Substitutions in an antibody Fv directed at a putative chaperone

A methionine, with its flexible, sulfur-containing side chain, sits midway along a helix in the site considered here. The target is a putative chaperone, and the binder is an antibody Fv. Every structure and outcome below is computed, and none has been tested in the laboratory.

Target sequence: MGVLQGLTAMYAITIYYDGTRNFQNIRPEYVEPVKKLAGEEYEDTTILNALNKKYITQQEFDETMAYKEAAAAQPQA

Starting design: VH: EVQLVQSGAEVKKPGASVKVSCKASGYTFATVFMHWVRQAPGQGLEWIGYILPGIEKPTYRRKFQGRVTMTADTSTSTVYMELSSLRSEDTAVYYCARLDLDSPTSSLEYWGQGTLVTVSS VL: DVQVTQSPSSLSASVGDRVTITCRSSQSAVSGYGTIGLSWYLHKPGKAPQLLIYEASTRLSGVPDRFSGSGSGTDFTLTISSLQPEDFATYYCQQIQILPFTFGQGTKVEIK

In silico complex, binder last:
Amino acid sequence: MGVLQGLTAMYAITIYYDGTRNFQNIRPEYVEPVKKLAGEEYEDTTILNALNKKYITQQEFDETMAYKEAAAAQPQA
Amino acid sequence: EVQLVQSGAEVKKPGASVKVSCKASGYTFATVFMHWVRQAPGQGLEWIGYILPGIEKPTYRRKFQGRVTMTADTSTSTVYMELSSLRSEDTAVYYCARLDLDSPTSSLEYWGQGTLVTVSS
Amino acid sequence: DVQVTQSPSSLSASVGDRVTITCRSSQSAVSGYGTIGLSWYLHKPGKAPQLLIYEASTRLSGVPDRFSGSGSGTDFTLTISSLQPEDFATYYCQQIQILPFTFGQGTKVEIK
Repeated sequence: MGVLQGLTAMYAITIYYDGTRNFQNIRPEYVEPVKKLAGEEYEDTTILNALNKKYITQQEFDETMAYKEAAAAQPQA
Repeated sequence: EVQLVQSGAEVKKPGASVKVSCKASGYTFATVFMHWVRQAPGQGLEWIGYILPGIEKPTYRRKFQGRVTMTADTSTSTVYMELSSLRSEDTAVYYCARLDLDSPTSSLEYWGQGTLVTVSS
Repeated sequence: DVQVTQSPSSLSASVGDRVTITCRSSQSAVSGYGTIGLSWYLHKPGKAPQLLIYEASTRLSGVPDRFSGSGSGTDFTLTISSLQPEDFATYYCQQIQILPFTFGQGTKVEIK
């Protein structure tokens, strides 16, 4: 099951910024890639705003922040 | 039926700006990404960026960052692309095109008719 | 940016000829069982580009059987099995794997 990074970026906008899509109504294979992209690329405030606007659930917020923490823990070159 | 209708041809001087419009119909405008692509004379297609109209959230190819502005007006179902500080190499046909994440194609399936922008001194 | 290179840049052919166009992406689009982020477009002067093939090999509804796409990894091919008068155009591949969504430079198919 293929996941295109370009489509992942577009899905992430529709969820975290727009709230017109959610993790229950996108193609299932994109769910974890979208959370990972948001955790790695978005500011904390963007992710928190998505939670506050109820675009994502508390569990989805926690999972997104876990990807952010995992990315921050990686050795840098 | 999905239709994308663009504004007419423009002639501009170097250093000026141009704003091209793309009026959409036949689908839910606010929630479907609109892309912009151009083709200079004798050249290939060049992707410029996209916008999600409902929140006016654009993403630009780095080459155009700082010179391109994409906006949308949901009340008229119209997307705009403005290119500033025009140079002769910006002479091109500019296209709007729709990529729908709900479509199995995941590709630019519907296109506007194109808008010729000519930049000459 | 992912570089996308088409070959040839132009070719001359007659009605009925078999035409083959290649597209090479500087990065792999997908591994083995995944979706391939590569599309083919036809473009005639004065008209909008037209989607022909998506996911490397799937024809858009209404596209004639003479158009076929294939390929894996970084190398992709568009084949027109028997060229028709309406097929004289410029053909573009586009990768949508990674932003920016780059097009190949195009292949112009001309009447001999």

Binder residues carry the prefix H: for the heavy chain or L: for the light chain, and target residues have no prefix. Numbering is sequential along each chain and follows no antibody scheme.

In the starting design, that methionine, Met10, lies against H:Phe33, H:Tyr50, H:Leu101 and L:Phe101. The light chain covers the target's N-terminal stretch, while the heavy chain follows the helix to the loop beyond, where H:Asp102 forms a salt bridge with Arg21. Each mutant is made from the best design so far and compared with it.

Problem: What happens when H:K57W in CDR-H2 and L:Q97F in CDR-L3 are made together?

Solution: The pair is predicted to be tolerated, without gain, and is not kept. H:Trp57 lies against Ile13 and Tyr17, as the lysine does. L:Phe97 retains the glutamine's backbone hydrogen bonds to Gln5 and Gly6, but both it and L:Ile96 lose touch with Leu4, and H:Ser106 leaves Leu7. The two substitutions' effects cannot be separated.

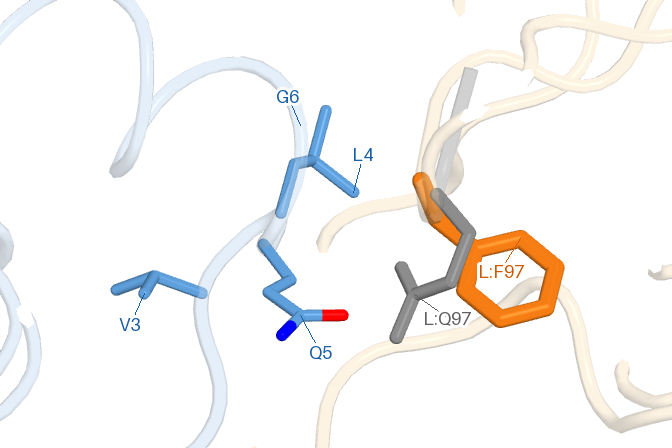
L:Q97F beside Val3, Leu4, Gln5 and Gly6, with the old side chain gray, the new one orange and target residues blue. These views use one predicted model apiece and draw its polar contacts as dashes; only those that persist from model to model count as bonds in the text.

Problem: How does H:F33W, a larger aromatic ring in CDR-H1, fare?

Solution: It comes out far behind in the prediction. H:Phe33 rests on Met10, Ile13 and Thr14, a largely nonpolar patch of the helix. The mutant cannot be placed reliably on the target, so its contacts are unknown, but the indole may be too bulky for the space.

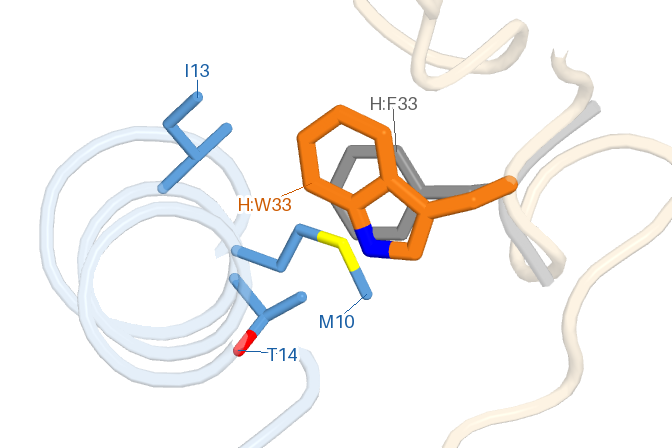
H:F33W with Met10, Ile13 and Thr14.

Problem: What follows from combining H:L101W in CDR-H3 with L:I96Y in CDR-L3?

Solution: Predicted affinity decreases. H:Leu101 fits against Leu7, Met10 and Tyr11, and L:Ile96 against Leu4. With both aliphatic side chains replaced by aromatics, no dependable arrangement of the complex emerges. Crowding is plausible, though neither substitution can be blamed individually.

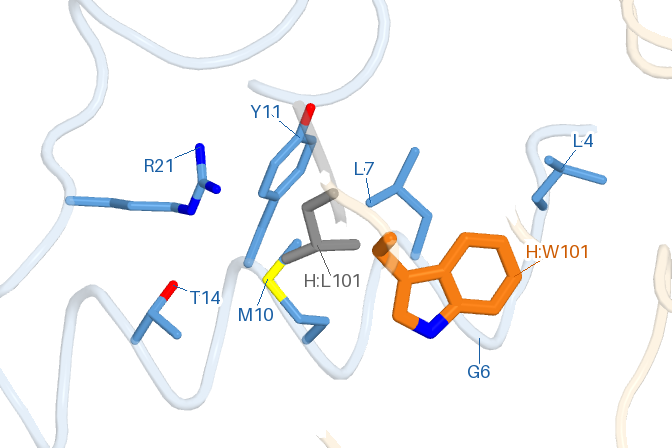
H:L101W among target residues including Leu7, Met10 and Tyr11.

Problem: Does removing a CDR-H1 side chain with H:T31G matter?

Solution: The mutant comes out level in the prediction and is not kept. The threonine's contact with Thr20 gives way to a hydrogen bond from the glycine backbone to Arg21. Elsewhere, H:Leu52 replaces H:Lys57 against Ile13, and the light chain gains contacts with Gly2 and Val3. The threonine side chain appears dispensable.

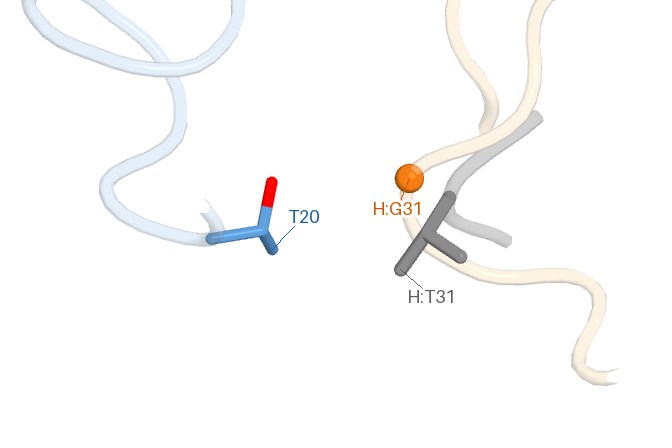
H:T31G next to Thr20.

Problem: What does H:L101H do in CDR-H3?

Solution: It is predicted to be severely damaging. The leucine sits among Leu7, Met10 and Tyr11, whereas the histidine mutant has no trustworthy modelled position. A flat, polar imidazole probably suits this hydrophobic surface much less well than a branched hydrocarbon.

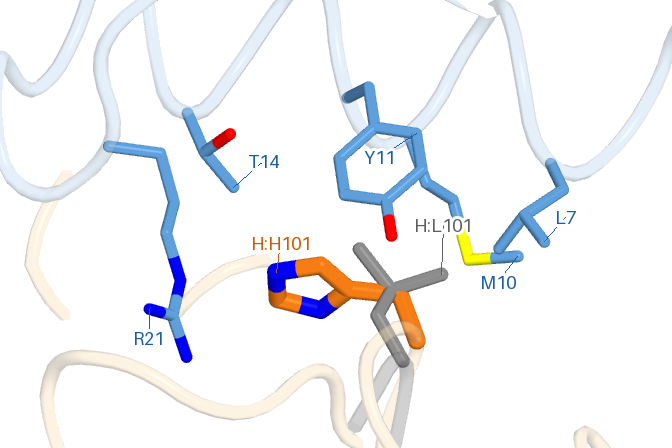
H:L101H with Leu7, Met10, Tyr11, Thr14 and Arg21.

Problem: How does the design respond to H:H35W in CDR-H1?

Solution: Predicted affinity is essentially unchanged, and the starting design remains the best design so far. Histidine and tryptophan alike only graze Met10, although H:Leu52 gains a contact with Ile13. The larger ring seems to find little extra target surface to cover.

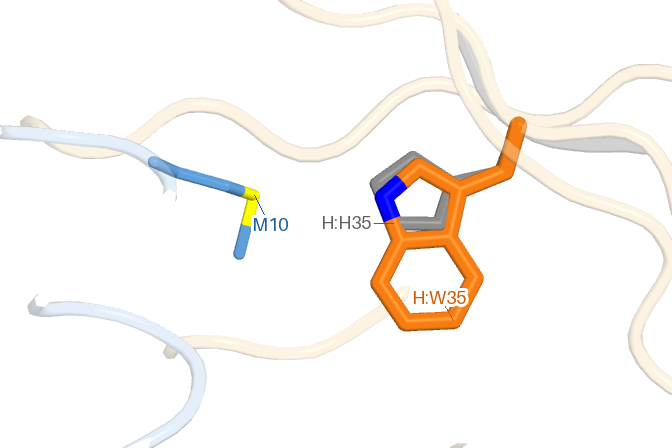
H:H35W near Met10.

Problem: What is the effect of L:Q97Y in CDR-L3?

Solution: Predicted affinity increases, and the substitution is carried forward. Like the glutamine, L:Tyr97 touches Leu4 and makes backbone hydrogen bonds with Gln5 and Gly6. Nearby, L:Tyr33 now meets Gly2, and the backbone of L:Leu99 bonds to Gln5. The ring may help seat the light chain against the N-terminal stretch. Phenylalanine here brings no predicted gain, but it comes paired with H:K57W, so the comparison does not isolate the hydroxyl.

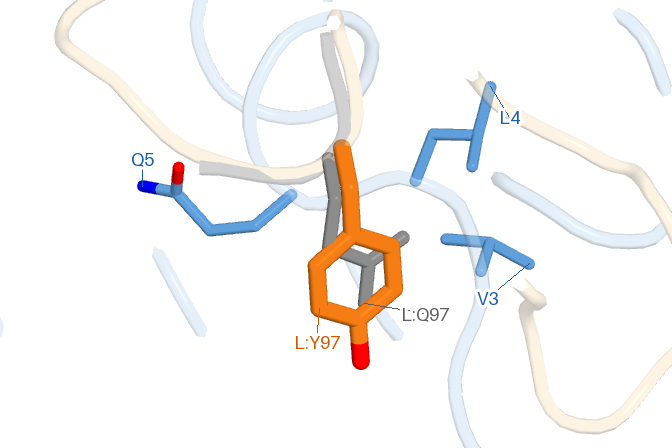
L:Q97Y beside Val3, Leu4 and Gln5.

Problem: What happens when H:F33K brings a positive charge into CDR-H1?

Solution: This is expected to hurt badly. The ring that covers Met10, Ile13 and Thr14 is gone, and the mutant's placement on the target is uncertain. Burying a charge against that patch would probably cost hydration with no salt bridge in return.

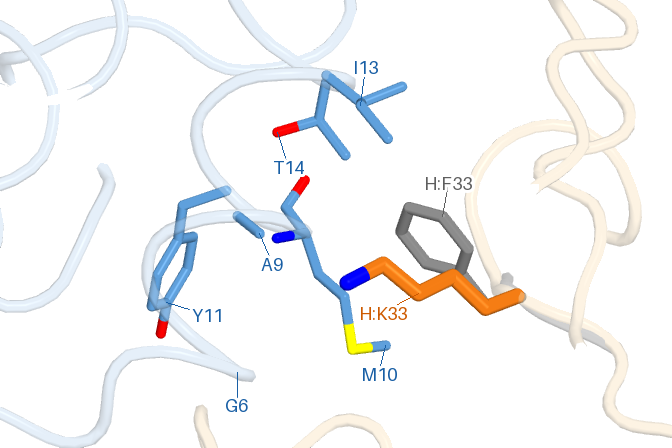
H:F33K laid onto the earlier design's pose, near residues including Met10, Ile13 and Thr14.

Problem: How does proline fare at the same position, in H:F33P?

Solution: Predicted affinity decreases sharply, and no convincing complex is modelled. Proline is nonpolar, but its small ring probably cannot span Met10, Ile13 and Thr14 as phenylalanine does. It also restricts the backbone and may distort the loop.

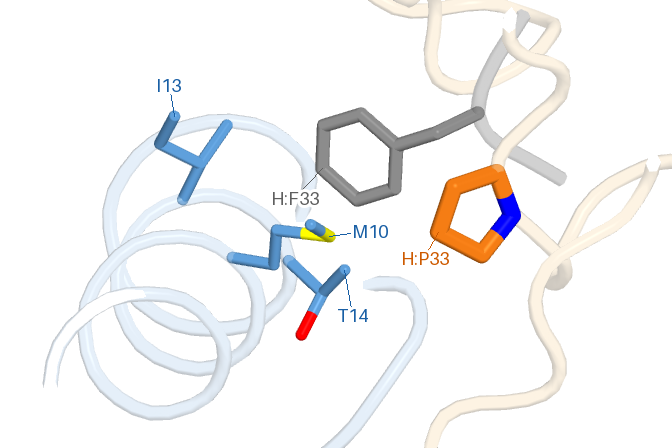
H:F33P with Met10, Ile13 and Thr14.

Problem: What comes of L:Y33N, a small amide in place of a CDR-L1 ring?

Solution: The mutant comes out ahead in the prediction and becomes the best design so far. L:Tyr33 leans on Gly2, Val3 and Glu29. L:Asn33 concentrates on Gly2, touching it and bonding to its backbone through both main chain and side chain. L:Tyr97 gains packing and a hydrogen bond with Gln5, while the backbone bonds from L:Gly32 to Gly2 and from L:Leu99 to Gln5 disappear. Glycine leaves its backbone accessible, which may suit a smaller polar neighbor.

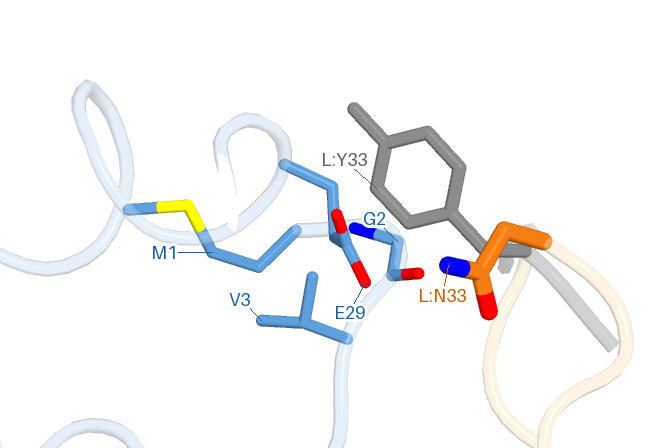
L:Y33N with Met1, Gly2, Val3 and Glu29.

Problem: What if L:N33E now puts a negative charge there?

Solution: It is predicted to be tolerated but no better, so the asparagine stays. L:Glu33 touches Gly2 without the asparagine's hydrogen bonds, L:Ser31 also reaches Gly2, and H:Ser106 loses Leu7. Those bonds therefore seem inessential, and the advantage over tyrosine may lie more in shedding the bulky ring.

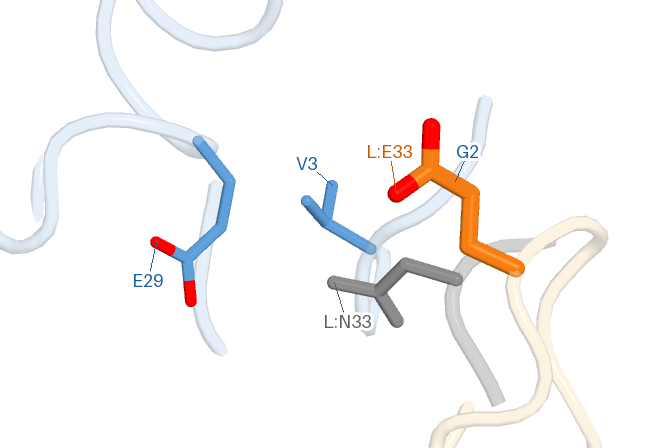
L:N33E beside Gly2, Val3 and Glu29.

Problem: How does H:F33P in CDR-H1 behave alongside L:F101W in CDR-L3?

Solution: The pair falls far behind in the prediction. H:Pro33 keeps Met10 but loses Ile13 and Thr14, and L:Trp101 keeps Met10 but loses Gly6. New contacts from H:His35 to Met10, H:Leu101 to Tyr11 and L:Ile96 to Leu4 do not compensate. Proline alone is already predicted to be very damaging, so the tryptophan's own effect is unclear.

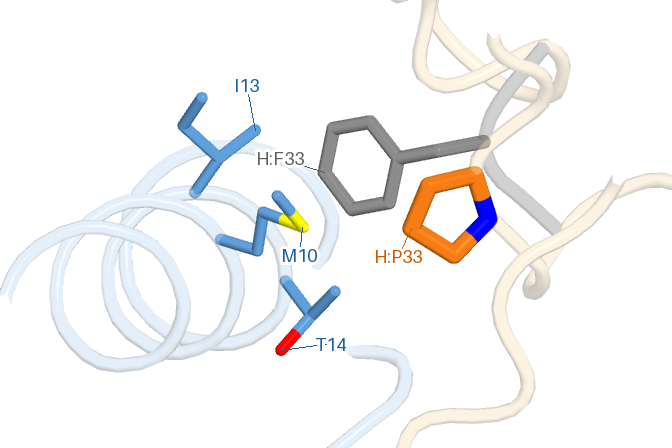
H:F33P in the double mutant, with Met10, Ile13 and Thr14.

Problem: What does L:I98H do in CDR-L3?

Solution: It is expected to hurt. The isoleucine's packing against Gln5 is exchanged for a hydrogen bond from histidine to the same residue. Such a bond competes with water and may be worth less than the packing it replaces.

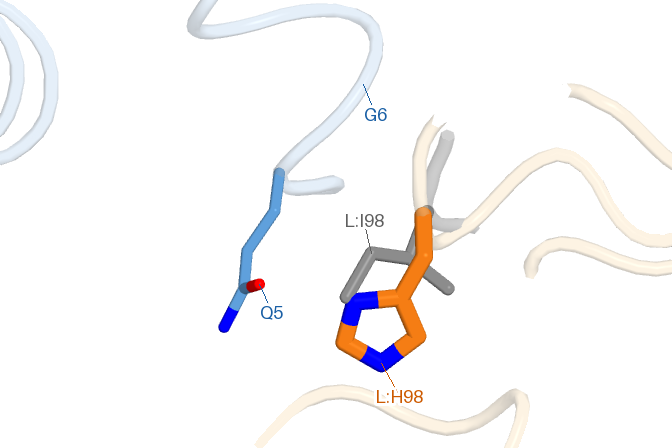
L:I98H next to Gln5 and Gly6.

Problem: How does H:I55R, a long basic side chain in CDR-H2, fare?

Solution: Predicted affinity decreases. H:Ile55 lies against Tyr17 and Asp18 at the end of the helix. Arginine could in principle pair with Asp18, but it only brushes that residue and loses Tyr17, apparently giving up packing without gaining a salt bridge.

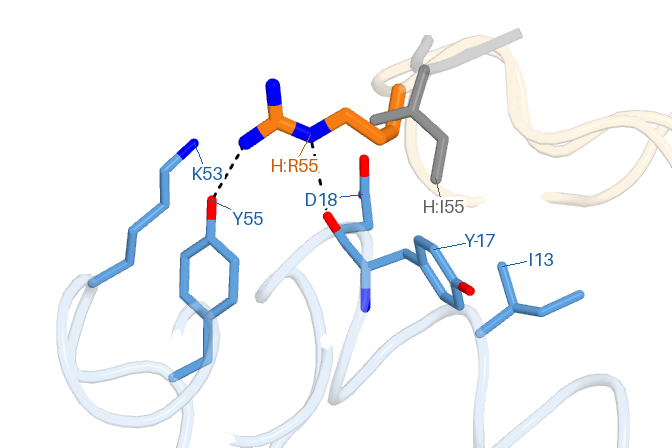
H:I55R with Ile13, Tyr17, Asp18, Lys53 and Tyr55.

Problem: What about an aromatic at that position, H:I55W?

Solution: It is predicted to be strongly damaging. Tryptophan meets Tyr17 and Asp18 just as isoleucine does, so the contacts do not explain the result. Taken with the arginine mutant, it suggests a preference for a compact side chain.

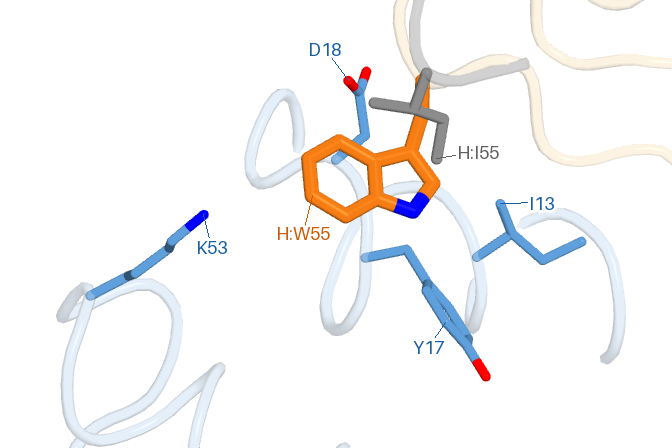
H:I55W with Ile13, Tyr17, Asp18 and Lys53.

Problem: What happens with H:L101F in CDR-H3?

Solution: Predicted affinity decreases steeply. In the best design so far, H:Leu101 touches Met10 and Tyr11. Phenylalanine keeps both, adds Leu7, Thr14 and Arg21, and makes a backbone hydrogen bond to Arg27. These wider contacts do not account for the loss. Since histidine and tryptophan (the latter in a double mutant) also fall behind, the site may fit leucine's branched shape better than a rigid ring.

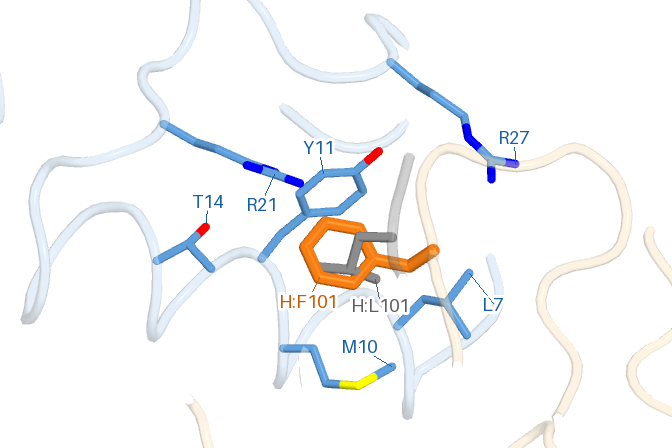
H:L101F among Leu7, Met10, Tyr11, Thr14, Arg21 and Arg27.

Problem: What results from H:P58A in CDR-H2 together with H:S107N in CDR-H3?

Solution: The pair is predicted to be advantageous, and both substitutions are kept. Neither position touches the target consistently, before or after. Elsewhere, H:His35 settles against Met10, L:Ser31 against Gly2 and L:Ile96 against Leu4. An indirect effect on loop shape or flexibility is plausible, but neither substitution can be credited alone.

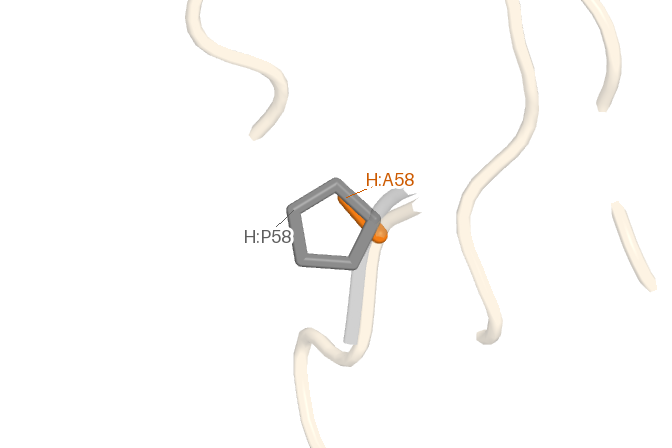
H:P58A, with no target residue close enough to be drawn.

The best design overall carries H:P58A, H:S107N, L:Y33N and L:Q97Y. It comes out far ahead of the starting design in the prediction, and its interface is modelled with confidence.

Final design: VH: EVQLVQSGAEVKKPGASVKVSCKASGYTFATVFMHWVRQAPGQGLEWIGYILPGIEKATYRRKFQGRVTMTADTSTSTVYMELSSLRSEDTAVYYCARLDLDSPTSNLEYWGQGTLVTVSS VL: DVQVTQSPSSLSASVGDRVTITCRSSQSAVSGNGTIGLSWYLHKPGKAPQLLIYEASTRLSGVPDRFSGSGSGTDFTLTISSLQPEDFATYYCQQIYILPFTFGQGTKVEIK

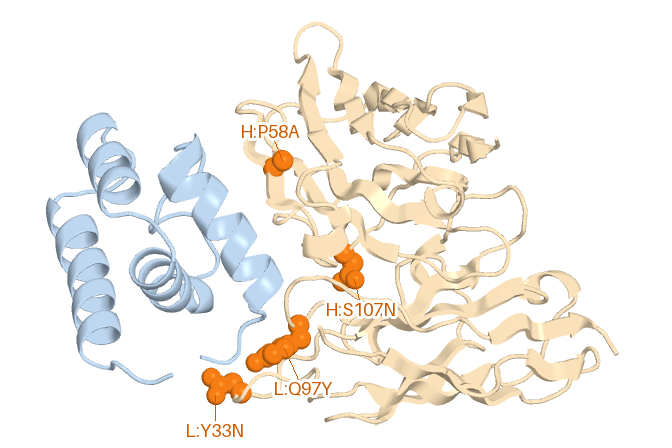
The whole final complex, with the target pale blue, the binder pale orange and the side chains that differ from the start as orange spheres.

The predictions favor a closely fitted, mostly hydrophobic surface around Met10 and along its helix. They prefer phenylalanine at H:33 across Met10, Ile13 and Thr14, leucine at H:101 among Leu7, Met10 and Tyr11, and a compact isoleucine at H:55 against Tyr17 and Asp18. H:His35, H:Tyr50, H:Leu99 and L:Phe101 complete the methionine's surroundings. The salt bridge from H:Asp102 to Arg21 persists, though no mutant tests it.

At the target's N-terminal end, the predictions favor tyrosine at L:97, lying on Leu4 with its backbone bonded to Gln5 and Gly6, isoleucine at L:98 against Gln5, and a polar, nonaromatic residue at L:33 beside Gly2. Loop positions outside direct contact are also worth varying. The predictions argue against tryptophan, lysine or proline at H:33, aromatic rings at H:101, long or bulky side chains at H:55, and histidine at L:98, even where a substitution adds contacts or a hydrogen bond.